Designing a nanobody against an Hpt domain

The nanobody covers a mostly helical surface on an Hpt domain-containing protein from Alphaproteobacteria, where hydrophobic side chains lie alongside tyrosines and charged residues. All structures and outcomes here are computer predictions, untested by experiment.

Target sequence: MTSESTWDESIVLDVAHLDGYTGGDTELAREVLKIFIDNAPSYLADLGDADCQSWRSSAHKLKGAARGIGAWRLARAAERAEFLGEPAANDDRRVAILKEMSARLEQLKERIQSF

Starting binder: QVQLQESGGGLVAAGGSLRLSCAASGNISSPLIMGWYRQAPGKERELVASILVLGYTYYADSVKGRFTISRDNAKNTVYLAMASLKPEDTAVYYCAADQDLASVGLLSREEGYAYWGQGTQVTVSS

This is the structural model for those sequences.
């Protein structure tokens, strides 16, 4: 049994964390967020296509990226995907967590539009 | 299987110019960040300049106004145009790149990126 990180899952984007990550540079922050939004869907698609042996590492990639920008709500969902370990392709938990991650990515996209 | 190949180093008089190139090849597509580090004898490696895939650039204070980083995303190649060179710019220059989304906001990171070149010597004589 693994314990979850201490991230506040209700936070879609932690602006203070992002500010620290980008050294207070708002222009950099905007570009970093755009790069994230442009690439996160392919990370999620790669996870959906992963076999059981590559599932954990694929989830870990998205978790790391979301954590980096302070997207705690999405990062938590990616962490839960990672905790599934090596689920079989027909495991209902894969479908459920992918749907949740997609929904949280959409929330993040909406939040970033108001940034 | 990812390789970074630097070129363009050499010996140049103070006040002169050089242009470094670094091409990424192998199993690497459109690196999200590319940059140049340098290491002088007896000193720690330091970041010189970096550039994000969408064009944002970072420069160390010691090179601002003298160096220009640019990239050609179609060729996976990064360039460093070096002007007004000083003896203290003498170092081995290393190309570095990363594809990880977690790294794109860390343009000033001393530890660098996932992939590194072998280095090219730049020597600036008095």

Numbering runs sequentially along each chain, without an antibody scheme. Each candidate is made from, and compared with, the baseline, the best design so far.

1. Q: What do S30T in CDR1 and L54Y in CDR2 do? A: Predicted affinity is higher, and both edits enter the baseline. Y54 keeps leucine's backbone hydrogen bond to target E31 and its packing against E31, K34 and I35, while adding a hydrogen bond to target D38. Binder position 30 makes no lasting contact either way, so tyrosine is the likelier cause, though it is not tested alone.

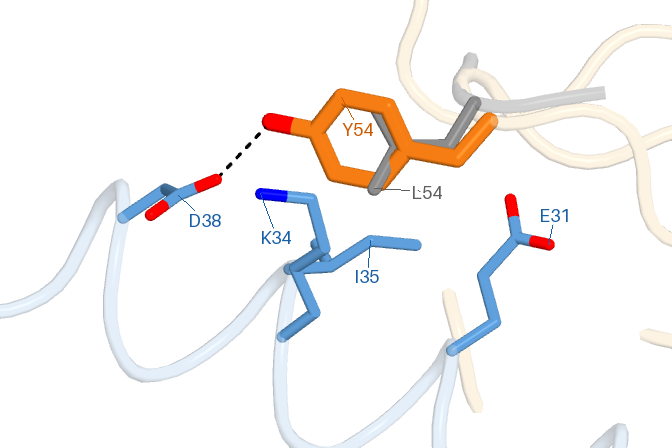
L54Y, with the old side chain gray, the new one orange, and target E31, K34, I35 and D38 blue. These views use one predicted model apiece and draw its polar contacts as dashes; the discussion ignores those that don't recur across predictions.

2. Q: How does Y54W fare? A: It is expected to reduce affinity sharply, so tyrosine stays. No reliable binding arrangement emerges. Tryptophan lacks the hydroxyl that probably reaches target D38, and may be too bulky beside this helix.

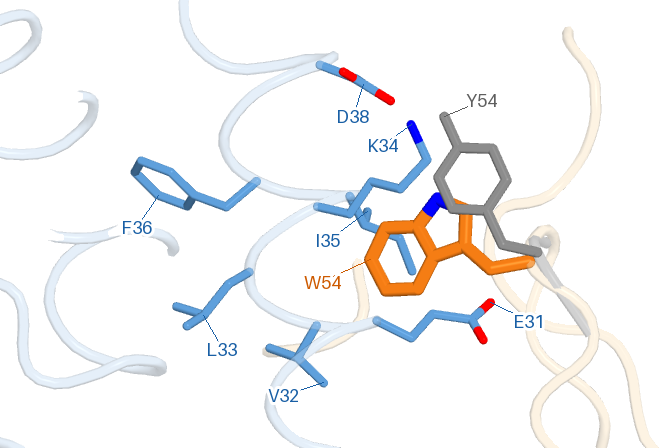
Y54W laid onto the earlier pose, near target E31, K34, I35 and D38.

3. Q: What about L32F in CDR1? A: The predicted effect is strongly negative, and the edit is dropped. Binder L32 rests against target I35, whereas the candidate cannot be placed with confidence. A rigid ring may not fit where leucine does.

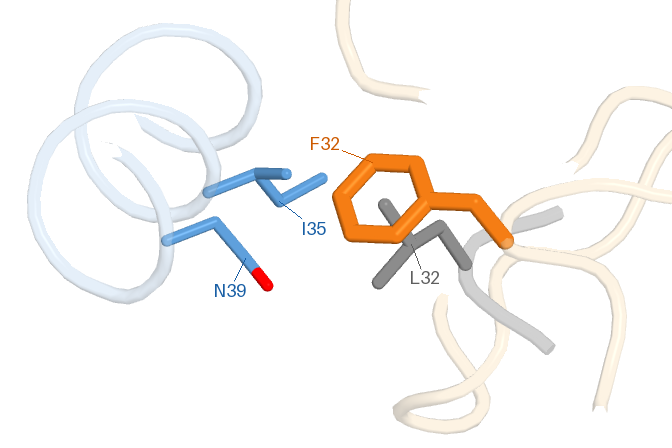
L32F beside target I35 and N39.

4. Q: What follows from L101P in CDR3? A: Predicted affinity is lower, so leucine remains. L101 touches target I35, F36, N39, Y43 and A65, and its backbone hydrogen-bonds to Y43. Proline retains only packing against N39 and Y43, probably because it is shorter and has no backbone NH to donate.

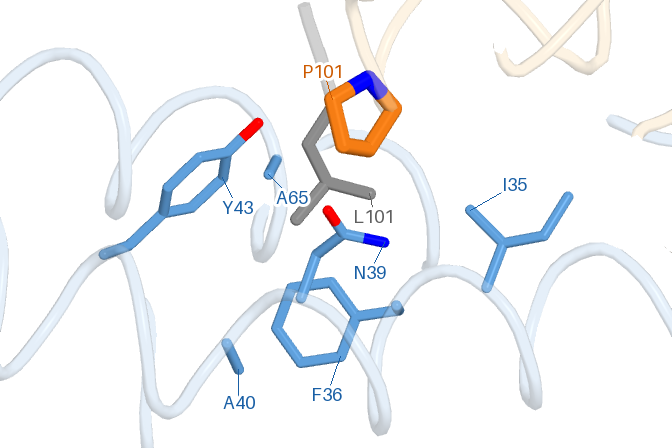
L101P among target I35, F36, N39, Y43 and A65.

5. Q: How does Y56K in CDR2 compare? A: Predicted affinity is far lower, and the baseline stands. Y56 hydrogen-bonds to target D25 and lies across D25, E27, L28 and E31. Lysine might seem suited to this acidic patch, yet yields no dependable pose, suggesting that charge cannot replace the ring and hydroxyl.

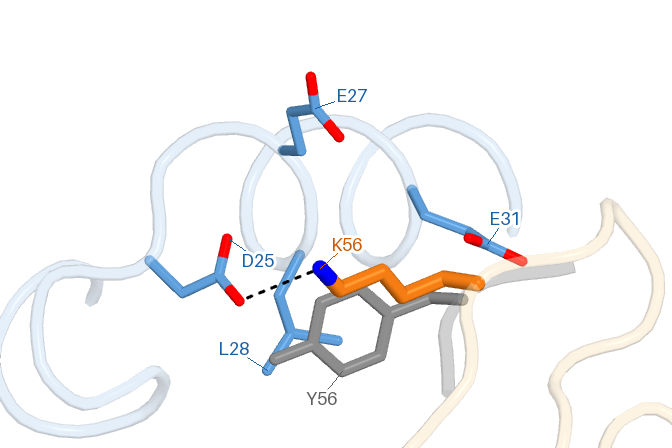
Y56K with target D25, E27, L28 and E31.

6. Q: And G55I together with Y56T? A: The pair is expected to reduce affinity greatly and is discarded. Both positions keep their backbone hydrogen bonds to target E31. Threonine adds a side-chain bond there, but loses target D25 and E27. That shorter reach may be the cost, although replacing flexible glycine could also strain the loop.

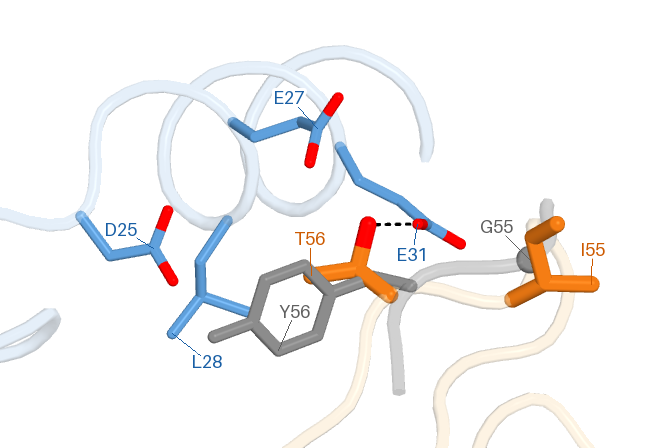
G55I and Y56T near target D25, E27, L28 and E31.

7. Q: What happens with Y54L plus R109S in CDR3? A: The predicted effect is negative, and neither is kept. Leucine gives up the hydrogen bond to target D38, while binder position 109 has no stable contact before or after. This agrees with the first candidate in pointing to Y54, though again another edit accompanies it.

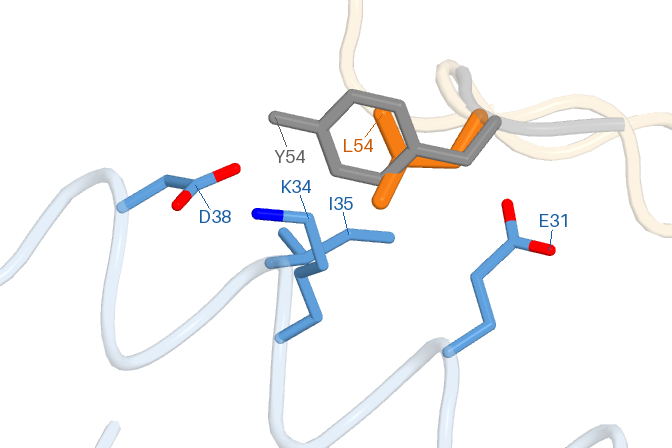
Y54L with target E31, K34, I35 and D38.

8. Q: What does G105M in CDR3 do? A: It is expected to enhance affinity and joins the baseline. Glycine offers only a backbone hydrogen bond to target Y21. Methionine keeps it and reaches target V32, I35, F36, A65 and I69, apparently filling a hydrophobic hollow. Meanwhile, binder A102 meets target G64, and binder L107 leaves target L28.

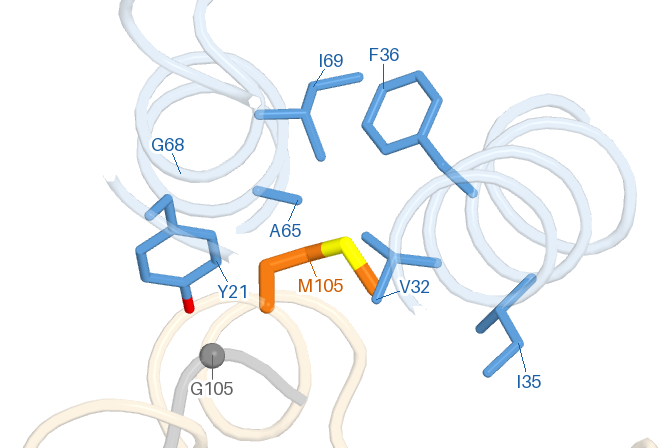
G105M among target Y21, V32, I35, F36, A65 and I69.

9. Q: How does V53I in CDR2 turn out? A: Predicted affinity is about the same, so valine stays. Both residues lean on target I35, suggesting that the extra carbon adds little. A backbone hydrogen bond to target E31 disappears without evident cost.

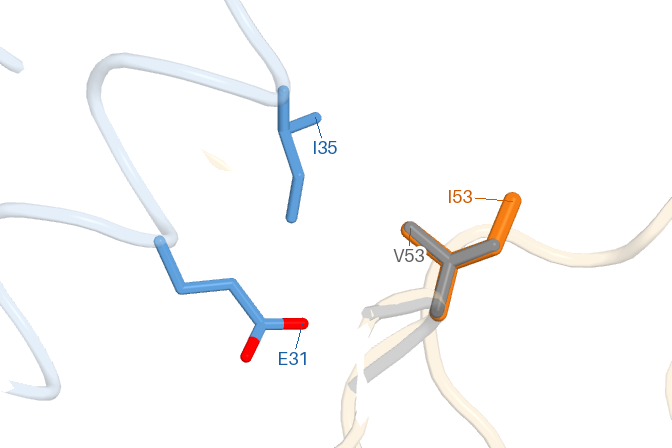
V53I beside target E31 and I35.

10. Q: What comes of S108R in CDR3? A: The predicted effect is positive, and arginine is carried forward. Serine has no persistent contact and arginine merely grazes target L28, which hardly explains the gain. The loop may settle differently: binder V104 gains target V32 and I35, binder M105 trades target I35 and F36 for packing on Y21, and binder A102 loses target G64.

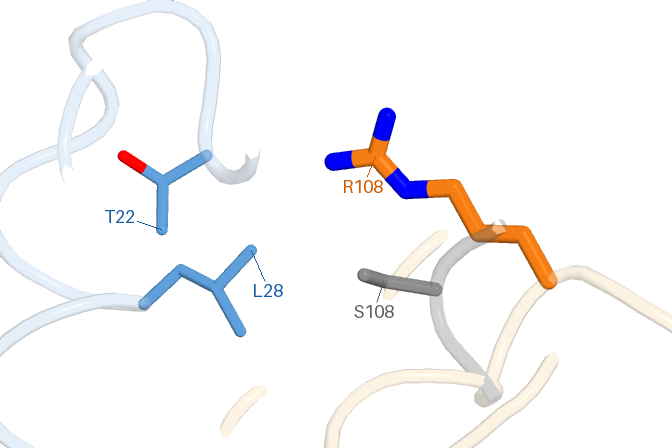
S108R near target T22 and L28, with the old binder laid onto the new pose.

11. Q: What about M105L with L106Y? A: The predicted effect is neutral, leaving the baseline as it is. Like methionine, L105 contacts target Y21, V32, G68 and I69. Both edited positions lose backbone hydrogen bonds to Y21, and Y106 finds no steady partner, so the preserved packing may be what matters.

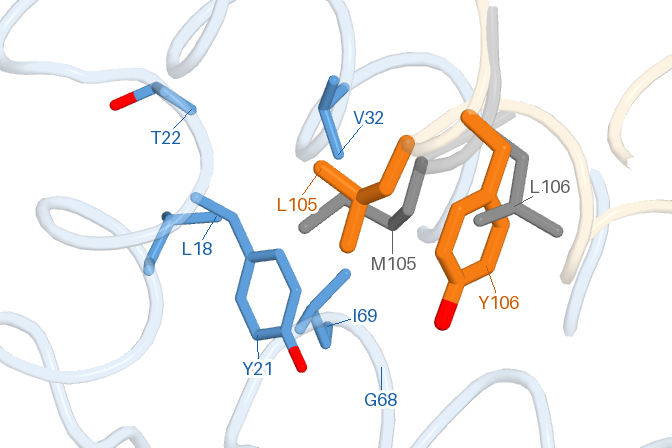
M105L and L106Y with target Y21, V32, G68 and I69.

12. Q: And V53I combined with M105L? A: Predicted affinity hardly moves, and neither is adopted. I53 still touches target I35, and L105 covers the same residues as methionine. The backbone bond from position 105 to target Y21 goes, as does binder V104's contact with target V32, but these conservative swaps seem tolerated.

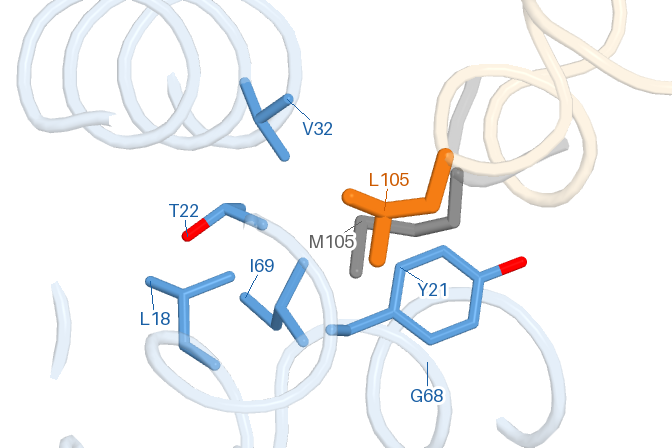
M105L near target Y21, V32, G68 and I69.

13. Q: What does M105L do alone? A: Expected affinity is essentially unchanged, so methionine remains. Leucine keeps the packing and adds target L18, but loses the backbone bond to target Y21. The hollow appears to accept either hydrophobic side chain.

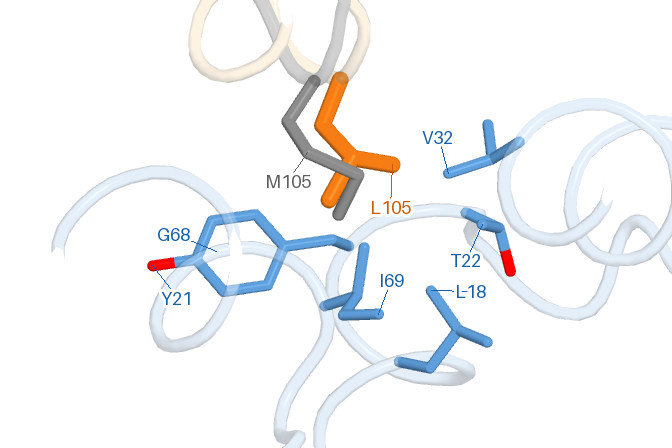
M105L among target L18, Y21, V32, G68 and I69.

14. Q: How do L32Q in CDR1 and D100Y in CDR3 fare? A: Predicted affinity is much lower, and both are rejected. Binder Q32 exchanges packing on target I35 for a hydrogen bond to N39. Binder Y100 replaces aspartate's hydrogen bond to target Y43 with packing on Y43 and K61 and a bond to K61's backbone. Binder M105 also loses target V32. The lost contacts may outweigh the new ones, but neither edit can be singled out.

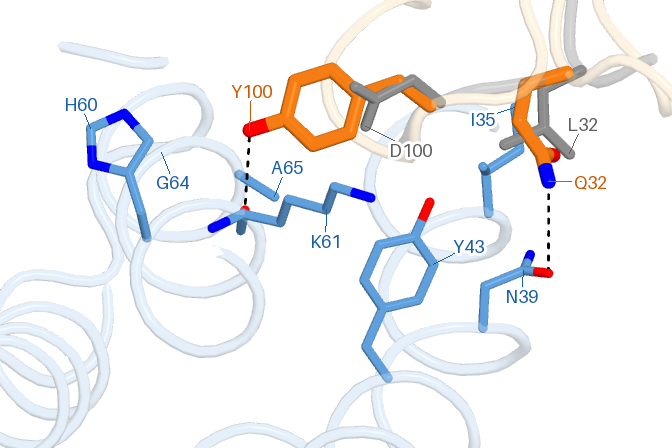
L32Q and D100Y with target I35, N39, Y43 and K61.

15. Q: What results from Q99F and L107F in CDR3? A: They are expected to enhance affinity, and both enter the baseline. Before and after, binder position 99 only brushes target Y43 and position 107 sits against target L28. Binder R108 gains a hydrogen bond to the backbone of target Y21. The rings may steady the loop, though their separate contributions are unknown.

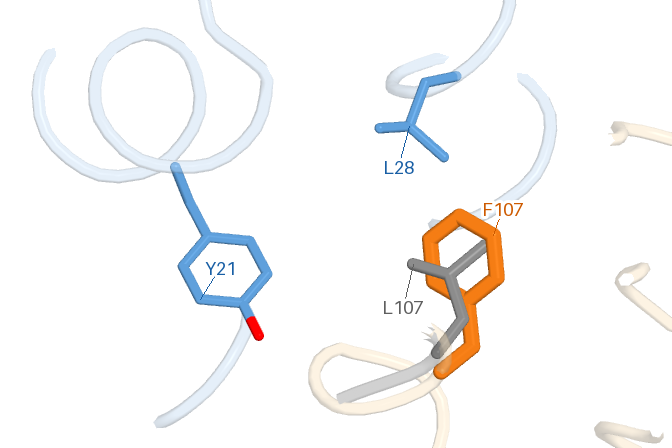
L107F beside target Y21 and L28.

16. Q: What about L106W with F107L? A: The predicted effect is negative, so the baseline holds. Binder position 106 still skims target Y21 and position 107 still meets target L28, but binder R108 loses its bond to Y21's backbone. This suggests that F107 helps position R108, although tryptophan could also be responsible.

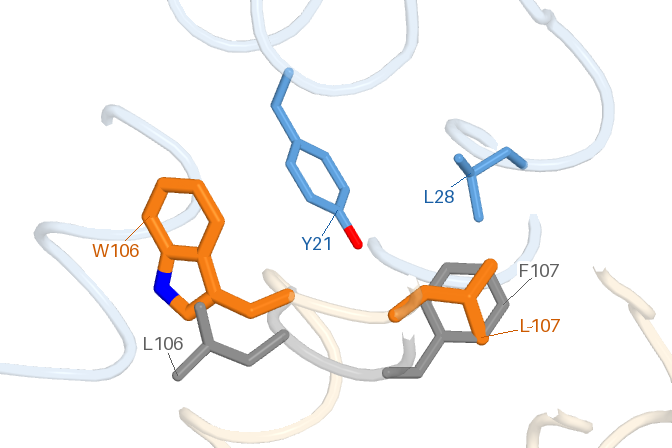
L106W and F107L near target Y21 and L28.

The best design overall is candidate 15, carrying S30T, L54Y, Q99F, G105M, L107F and S108R. Its modelled interface is confident, and its predicted affinity is far higher than the starting binder's.

Final binder: QVQLQESGGGLVAAGGSLRLSCAASGNISTPLIMGWYRQAPGKERELVASILVYGYTYYADSVKGRFTISRDNAKNTVYLAMASLKPEDTAVYYCAADFDLASVMLFRREEGYAYWGQGTQVTVSS

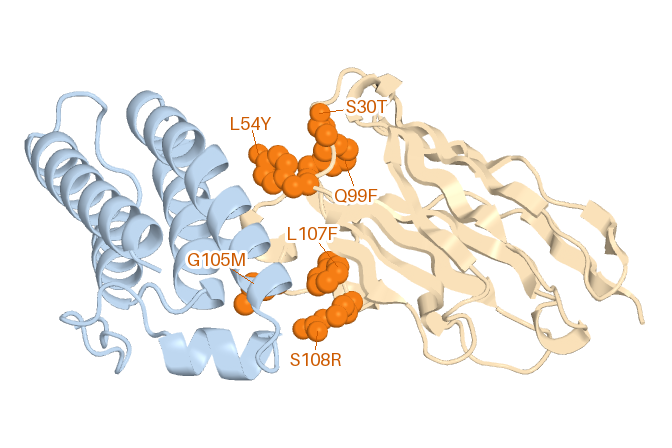
The final complex, with the target pale blue, the binder pale orange and side chains that differ from the start as orange spheres.

For this target, the predictions favor hydrophobic packing around its V32 and I35, flanked by hydrogen bonds. In CDR2, they favor tyrosines at 54 and 56, reaching target D38 and D25, while the loop's backbone holds target E31. In CDR3, they favor leucine at 101, methionine or leucine at 105, and arginine at 108, along with phenylalanines at 99 and 107, introduced together. Against target I35, they favor leucine at binder position 32 and either valine or isoleucine at 53.

The predictions argue against larger aromatics at binder positions 32 and 54, lysine at 56, and proline at 101. They also disfavor the pairs G55I with Y56T, L32Q with D100Y, Y54L with R109S, and L106W with F107L.